User: The target is 3-hydroxyacyl-[acyl-carrier-protein] dehydratase from Actinomycetes.

Target sequence: MSAVPAAIRAEVSVRPDDPVFAGHYPGFPILPGLFLLEYVHTTTGIEALPTAVDRVKFVRPVYPGDQVVLDIGFSRDGDEVRCDATASVDADVVAEFRLRYPEGAK

Starting minibinder sequence: SIKLEELNKKPIPEAIVRNEDTKKSYDVTKLGKLSEIKKKAKEVKKEEGGEIRLWILYLDKEGNMKAVIQKIN

This is the structural model for those sequences.
């Protein structure tokens, strides 16, 4: 039985100069929610793409310049590695995610 | 995939195209239709090359938000 990866806590700065903010949204820049999910996947260090993302919850918007803290935990769920992630800004939860990876994914 | 085809029947809250080699992401939500979103992803693949991923948010039948990721060939 393979051990699951160790829990991760990481911090990601939301670049104020990211080109996405010109179009999302003019005059009211908000980080797209999928950017947070992408940050989570990248932070896991797992090369395989998730086989599922079966929980996505956005609690409030993330703005340019925010510092996003990611808390990522792993568990075994049958033949999959389950990844539960929480994104926070200033200790406020802004998003929650659940990703699933194949067994043995590194 | 079969799951991606089901998205033609539902609104798409958010979609992005990302080039993993350049680290550039494109918000393609405004295109609205899955067919146009997939077309744009293929255009990015053709024009830029590299590993292109399409990320899509969707709502399941119970109203719960989920996501799908597809590598574009």
């Amino acid at each position: 039985m393979s051990a699951v990866p160790a829990a991760i806590r990481a911090e990601v700065s939301v670049r104020p100069d990211d080109p996405v903010f010109a179009g999302h949204y003019p005059g009211f820049p908000i980080l797209p929610g999928l950017f947070l999910l992408e940050y989570v996947h990248t932070t896991t260090g797992i090369e395989a793409l998730p086989t599922a993302v079966d929980r996505v919850k956005f609690v409030r918007p993330v703005y340019p310049g925010d510092q996003v803290v990611l808390d990522i935990g792993f568990s075994r769920d049958g033949d999959e590695v389950r990844c539960d992630a929480t994104a926070s800004v200033d200790a406020d939860v802004v998003a929650e995610f659940r990703l699933r990876y194949p067994e043995g994914a590194k | 995939s079969i799951k991606l085809e089901e998205l033609n029947k539902k609104p798409i809250p958010e979609a992005i195209v990302r080039n993993e080699d350049t680290k550039k992401s494109y918000d393609v939500t405004k295109l609205g239709k899955l067919s146009e979103i997939k077309k744009k992803a293929k255009e990015v693949k053709k024009e830029e090359g590299g590993e292109i991923r399409l990320w899509i948010l969707y709502l399941d039948k119970e109203g719960n938000m989920k996501a799908v990721i597809q590598k574009i060939n």

Advisor: All structures and effects here are computed, from comparisons of predicted interfaces, rather than measured.

User: The first candidate combines I16H and M65Q. The binder's I16 rests on target L34 and F35, while its M65 pairs backbones with target V56 and touches V56 and F58. What happens?

Advisor: The pair is predicted to stabilize the complex, and both mutations enter the running best. H16 keeps the old contacts and adds target P32. Q65 leaves F58 but gains another hydrogen bond to the V56 backbone. Either gain could be responsible.

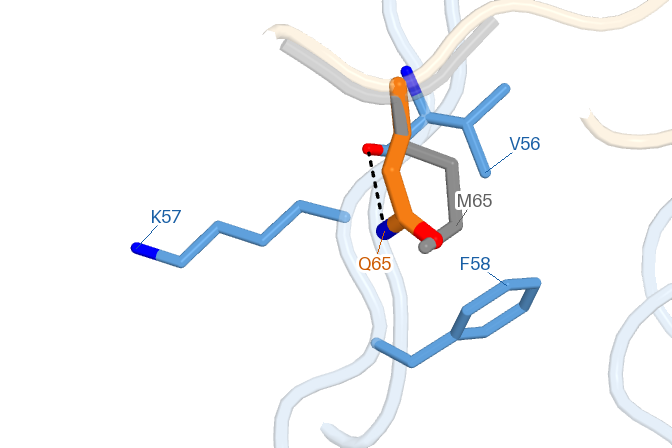
M65Q beside target V56, K57 and F58, with the old side chain gray, the new one orange and target residues blue. These views use one predicted model apiece and draw its polar contacts as dashes; some don't hold up in repeat predictions, and the text doesn't count them.

User: What about S25Y? The binder's serine, on its second strand, touches target F35.

Advisor: This candidate ranks better, so Y25 stays. The tyrosine reaches target V20 as well as F35, probably covering a nonpolar patch too wide for serine. Binder H16 also trades its P32 contact for a hydrogen bond to target E38.

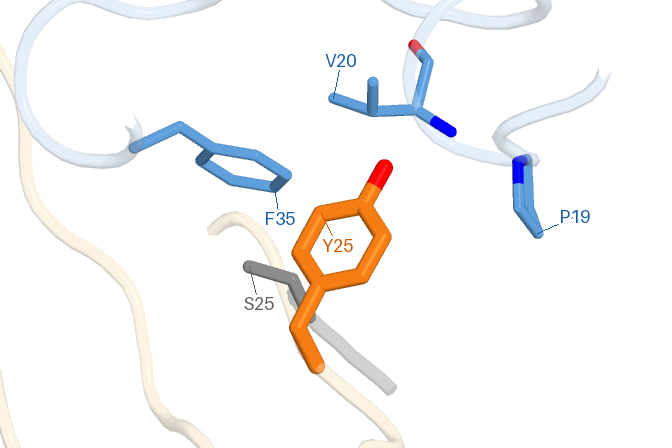
S25Y with target P19, V20 and F35.

User: Binder W55, on the third strand, lies against target L37 and E38. How does W55V fare?

Advisor: It is expected to reduce affinity sharply. Valine touches only target L34, and H16 loses its bond to E38. Binder R53 gains a salt bridge to E38 and binder I69 reaches L37, but these apparently cannot replace the broad ring against that helix.

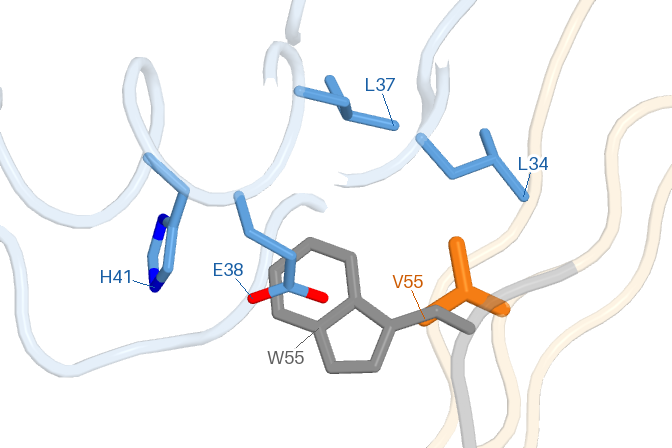
W55V with target L34, L37, E38 and H41.

User: And K3Q with W55L? The binder's K3 is in a loop with no lasting target contact, and W55 covers target L37 and E38.

Advisor: The modelled interaction gets weaker. Q3 makes no lasting contact either, while L55 touches L34 instead and the H16 bond to E38 disappears. Losing the ring is the likelier cause, though this candidate cannot separate the mutations.

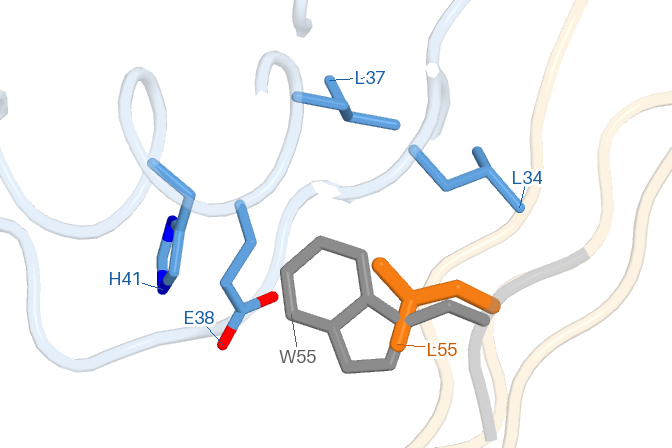
W55L with target L34, L37, E38 and H41.

User: Binder A67, on the fourth strand, touches target V53 and shares a backbone hydrogen bond with it. What does A67F do?

Advisor: It ranks far worse. The prediction no longer places the binder reliably, so there are no new contacts to read. A ring probably cannot fit where the two backbones come so close.

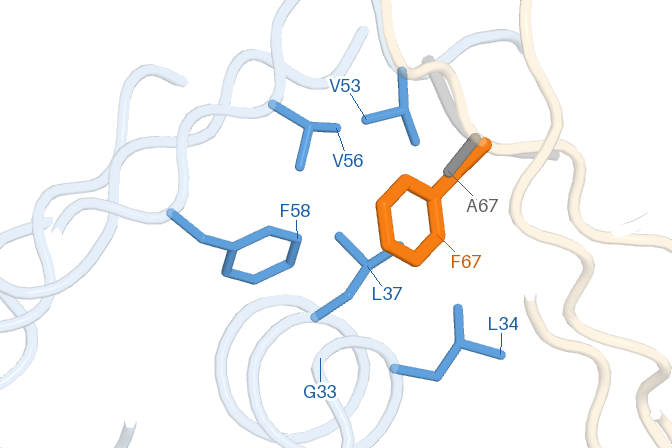
A67F with target G33, L34, L37, V53, V56 and F58.

User: Suppose W55K puts lysine where the binder's tryptophan meets target L37 and E38?

Advisor: That is expected to hurt. K55 forms a salt bridge with E38, but the L37 contact goes, as does the H16 bond to E38. A charge pair seems a poor exchange for the ring's surface.

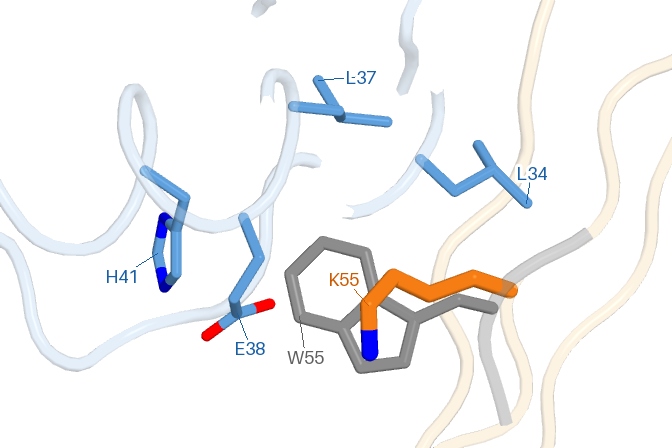
W55K with target L34, L37, E38 and H41.

User: How about A67S, at the binder alanine that touches and pairs with target V53?

Advisor: Serine is predicted to destabilize the complex. It keeps both the backbone bond and the V53 contact, so the contacts don't explain the loss. Its hydroxyl may be poorly suited to these nonpolar surroundings.

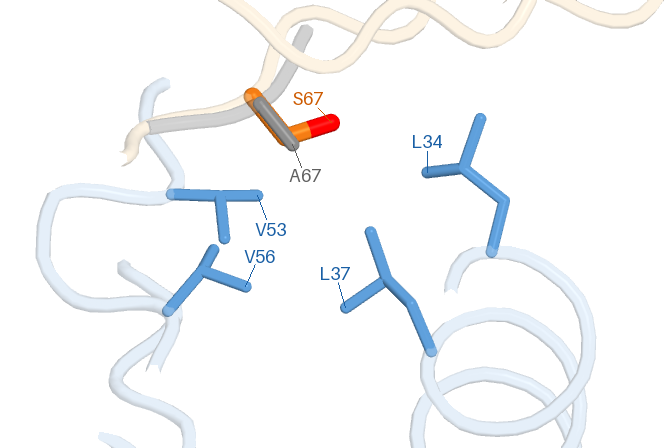
A67S with target L34, L37, V53 and V56.

User: The binder's A15, on the first strand, only grazes target L34. What follows from A15Y?

Advisor: The modelled interaction becomes much weaker. Tyrosine still only grazes L34, but the binder shifts, with H16 losing target E38 and binder E14 losing target G33. The extra bulk may disturb how this strand sits.

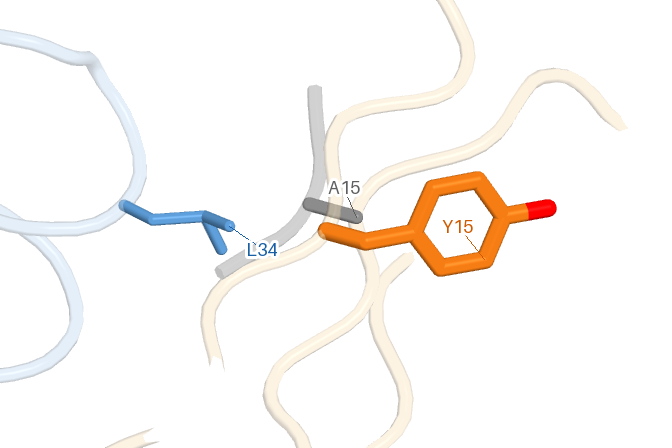
A15Y with target L34.

User: What of K10A? That lysine is in a binder loop and makes no consistent contact with the target.

Advisor: It is expected to enhance affinity, and A10 joins the running best. The alanine makes no consistent contact either, so the interface contacts offer no explanation.

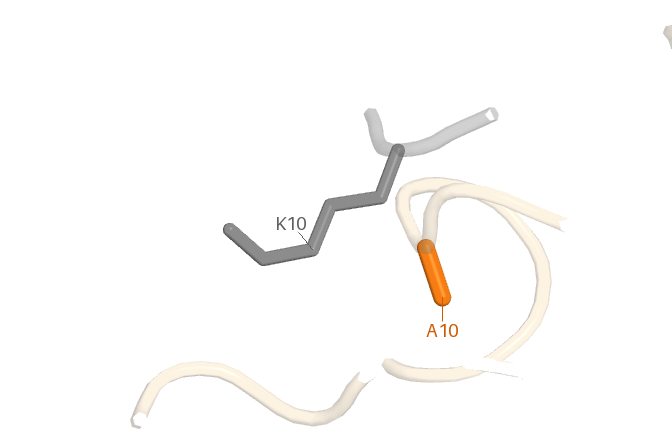
K10A, with no target residue close enough to be drawn.

User: Binder R18, on the first strand, forms a salt bridge with target E38. How does R18K compare?

Advisor: It ranks worse. Lysine keeps the bridge and also lies against E38, so no lost contact accounts for this. Arginine's broader charged group may engage the carboxylate better.

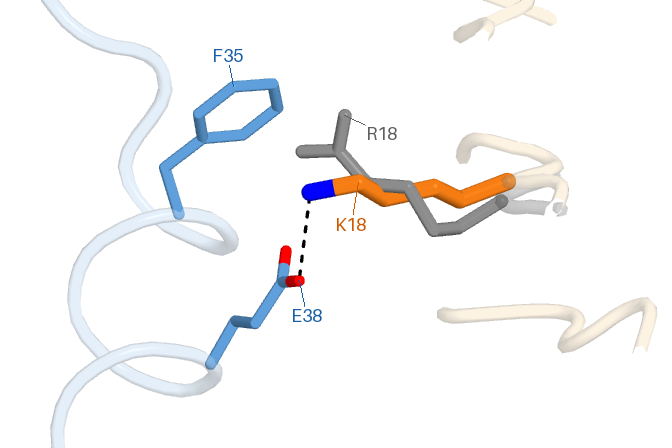
R18K with target F35 and E38.

User: What if A67V replaces the binder alanine paired with target V53?

Advisor: Predicted affinity falls. Valine adds contacts with target L34 and L37, but the backbone bond to V53 is lost, along with the one between binder Q65 and target V56. The branched side chain appears to pry the strands apart.

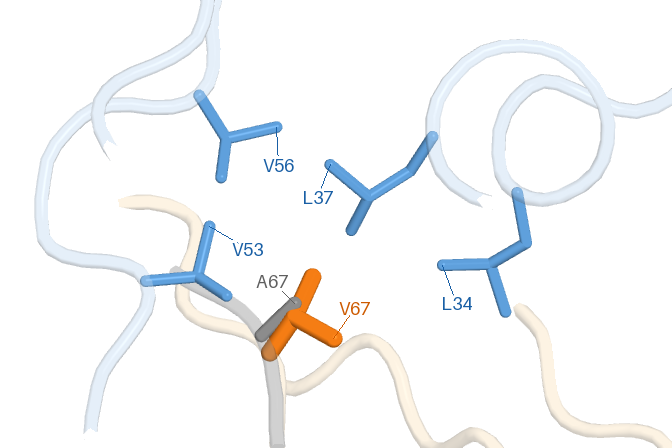
A67V with target L34, L37, V53 and V56.

User: Binder Y25 spans target V20 and F35. What is the effect of Y25M?

Advisor: It is expected to hurt. Methionine keeps F35 but misses V20, and H16 again loses its bond to E38. Like the original serine, it seems unable to cover the patch as the ring does.

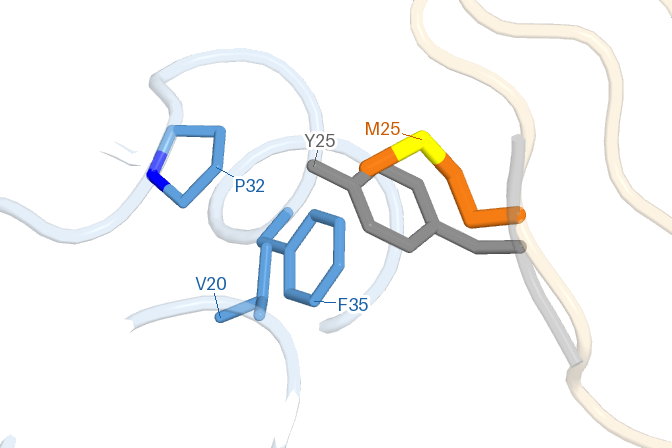
Y25M with target V20, P32 and F35.

User: And W55L alone? In the running best, binder W55 touches target L37 and E38 and now also hydrogen-bonds to E38.

Advisor: The complex is predicted to be less stable, so leucine is unfavorable even without K3Q. It touches L34 and E38, but leaves L37 and cannot make the hydrogen bond. H16 loses its own bond to E38 too. Tryptophan probably suits this spot by combining a wide surface with a donor.

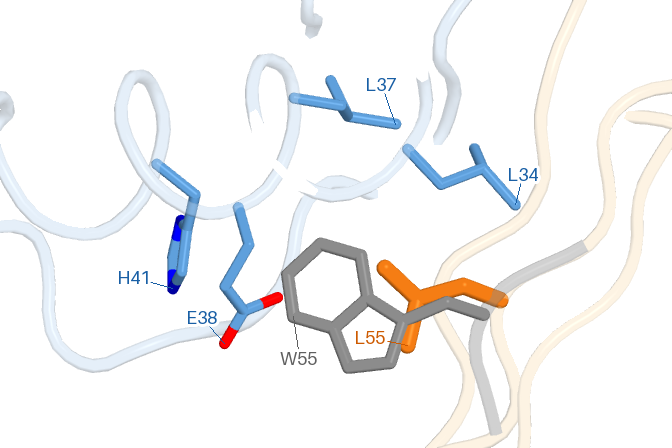
W55L with target L34, L37, E38 and H41.

User: Consider A15N with K71W. Binder A15 brushes target L34, and binder K71, on the fourth strand, brushes target L49. What results?

Advisor: This candidate ranks far worse, and its placement on the target is too uncertain to describe. Both mutations enlarge residues at the margin of the interface, but neither can be singled out.

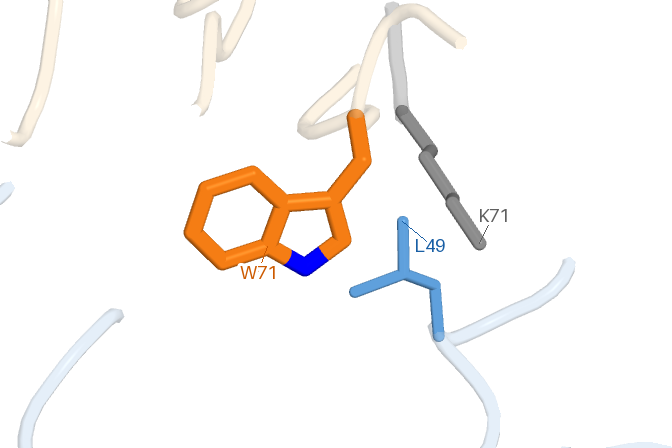
K71W with target L49.

User: What does A67Q do to the binder alanine that sits against target V53 and bonds to its backbone?

Advisor: A large drop in affinity is predicted, with no dependable arrangement of the complex. Glutamine is both larger and polar, so it likely combines the drawbacks suggested by the other replacements here.

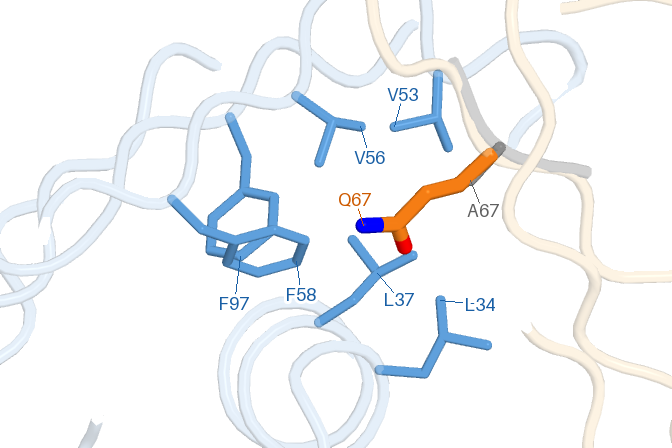
A67Q laid onto the earlier design's pose, with target L34, L37, V53, V56, F58 and F97.

User: How do I56L and Q65L fare together? Binder I56 has only a glancing contact with target L34, while binder Q65 touches target V56 and pairs with its backbone.

Advisor: They weaken the modelled interaction. L56 remains marginal. L65 keeps the backbone pairing and reaches target F58, but binder L57 loses V56 and H16 loses its bond to E38. Those losses may outweigh the gain, though either mutation could cause them.

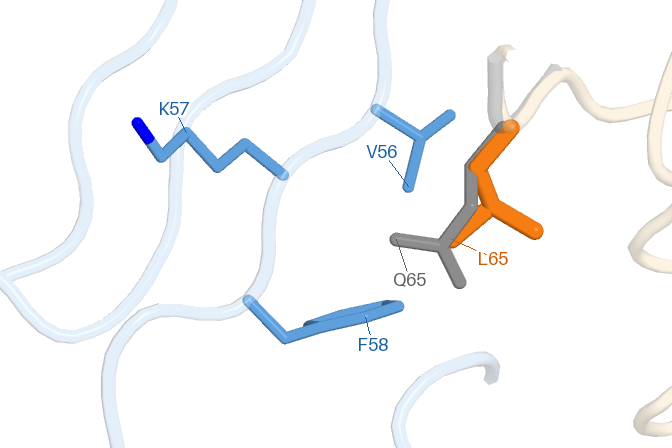
Q65L with target V56, K57 and F58.

User: Which design is best overall?

Advisor: The one carrying K10A, I16H, S25Y and M65Q. It ranks far better than the start, and its interface is predicted with confidence.

Final sequence: SIKLEELNKAPIPEAHVRNEDTKKYYDVTKLGKLSEIKKKAKEVKKEEGGEIRLWILYLDKEGNQKAVIQKIN

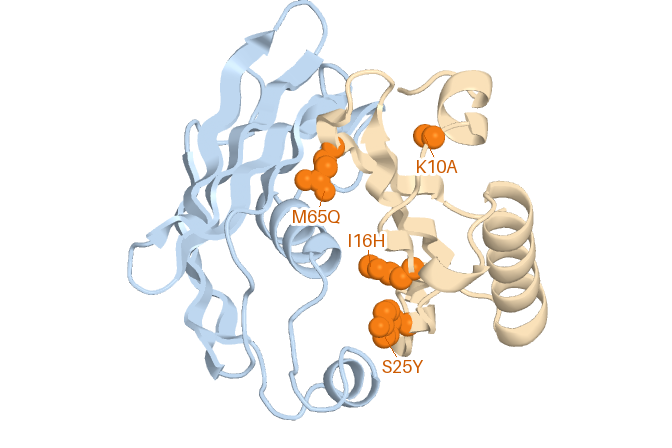
The whole final complex, with the target pale blue, the binder pale orange and side chains that differ from the start as orange spheres.

User: What does this target want from a binder?

Advisor: The predictions favor a binder strand paired with the target's strand, through backbone bonds from binder positions 65 and 67 to target V56 and V53. Alanine is preferred at 67, where every larger or more polar replacement ranks worse. Nearby, the binder's L57 covers target L34, V56 and F58, and its I69 covers target L49 and P50, though neither position is varied.

Against the target's helices, the predictions favor aromatic surfaces, with binder W55 over L37 and E38 and binder Y25 over V20 and F35. Target E38 takes a salt bridge from binder R18 and hydrogen bonds from W55 and H16, while binder E14 bonds to the backbone of target G33 and L34. H16 and Q65 are supported only as a pair, and the benefit of A10 is unexplained.

The changes to avoid are smaller side chains at binder positions 25 and 55, lysine at 18, a bulky ring at 15, and anything that crowds the paired strands.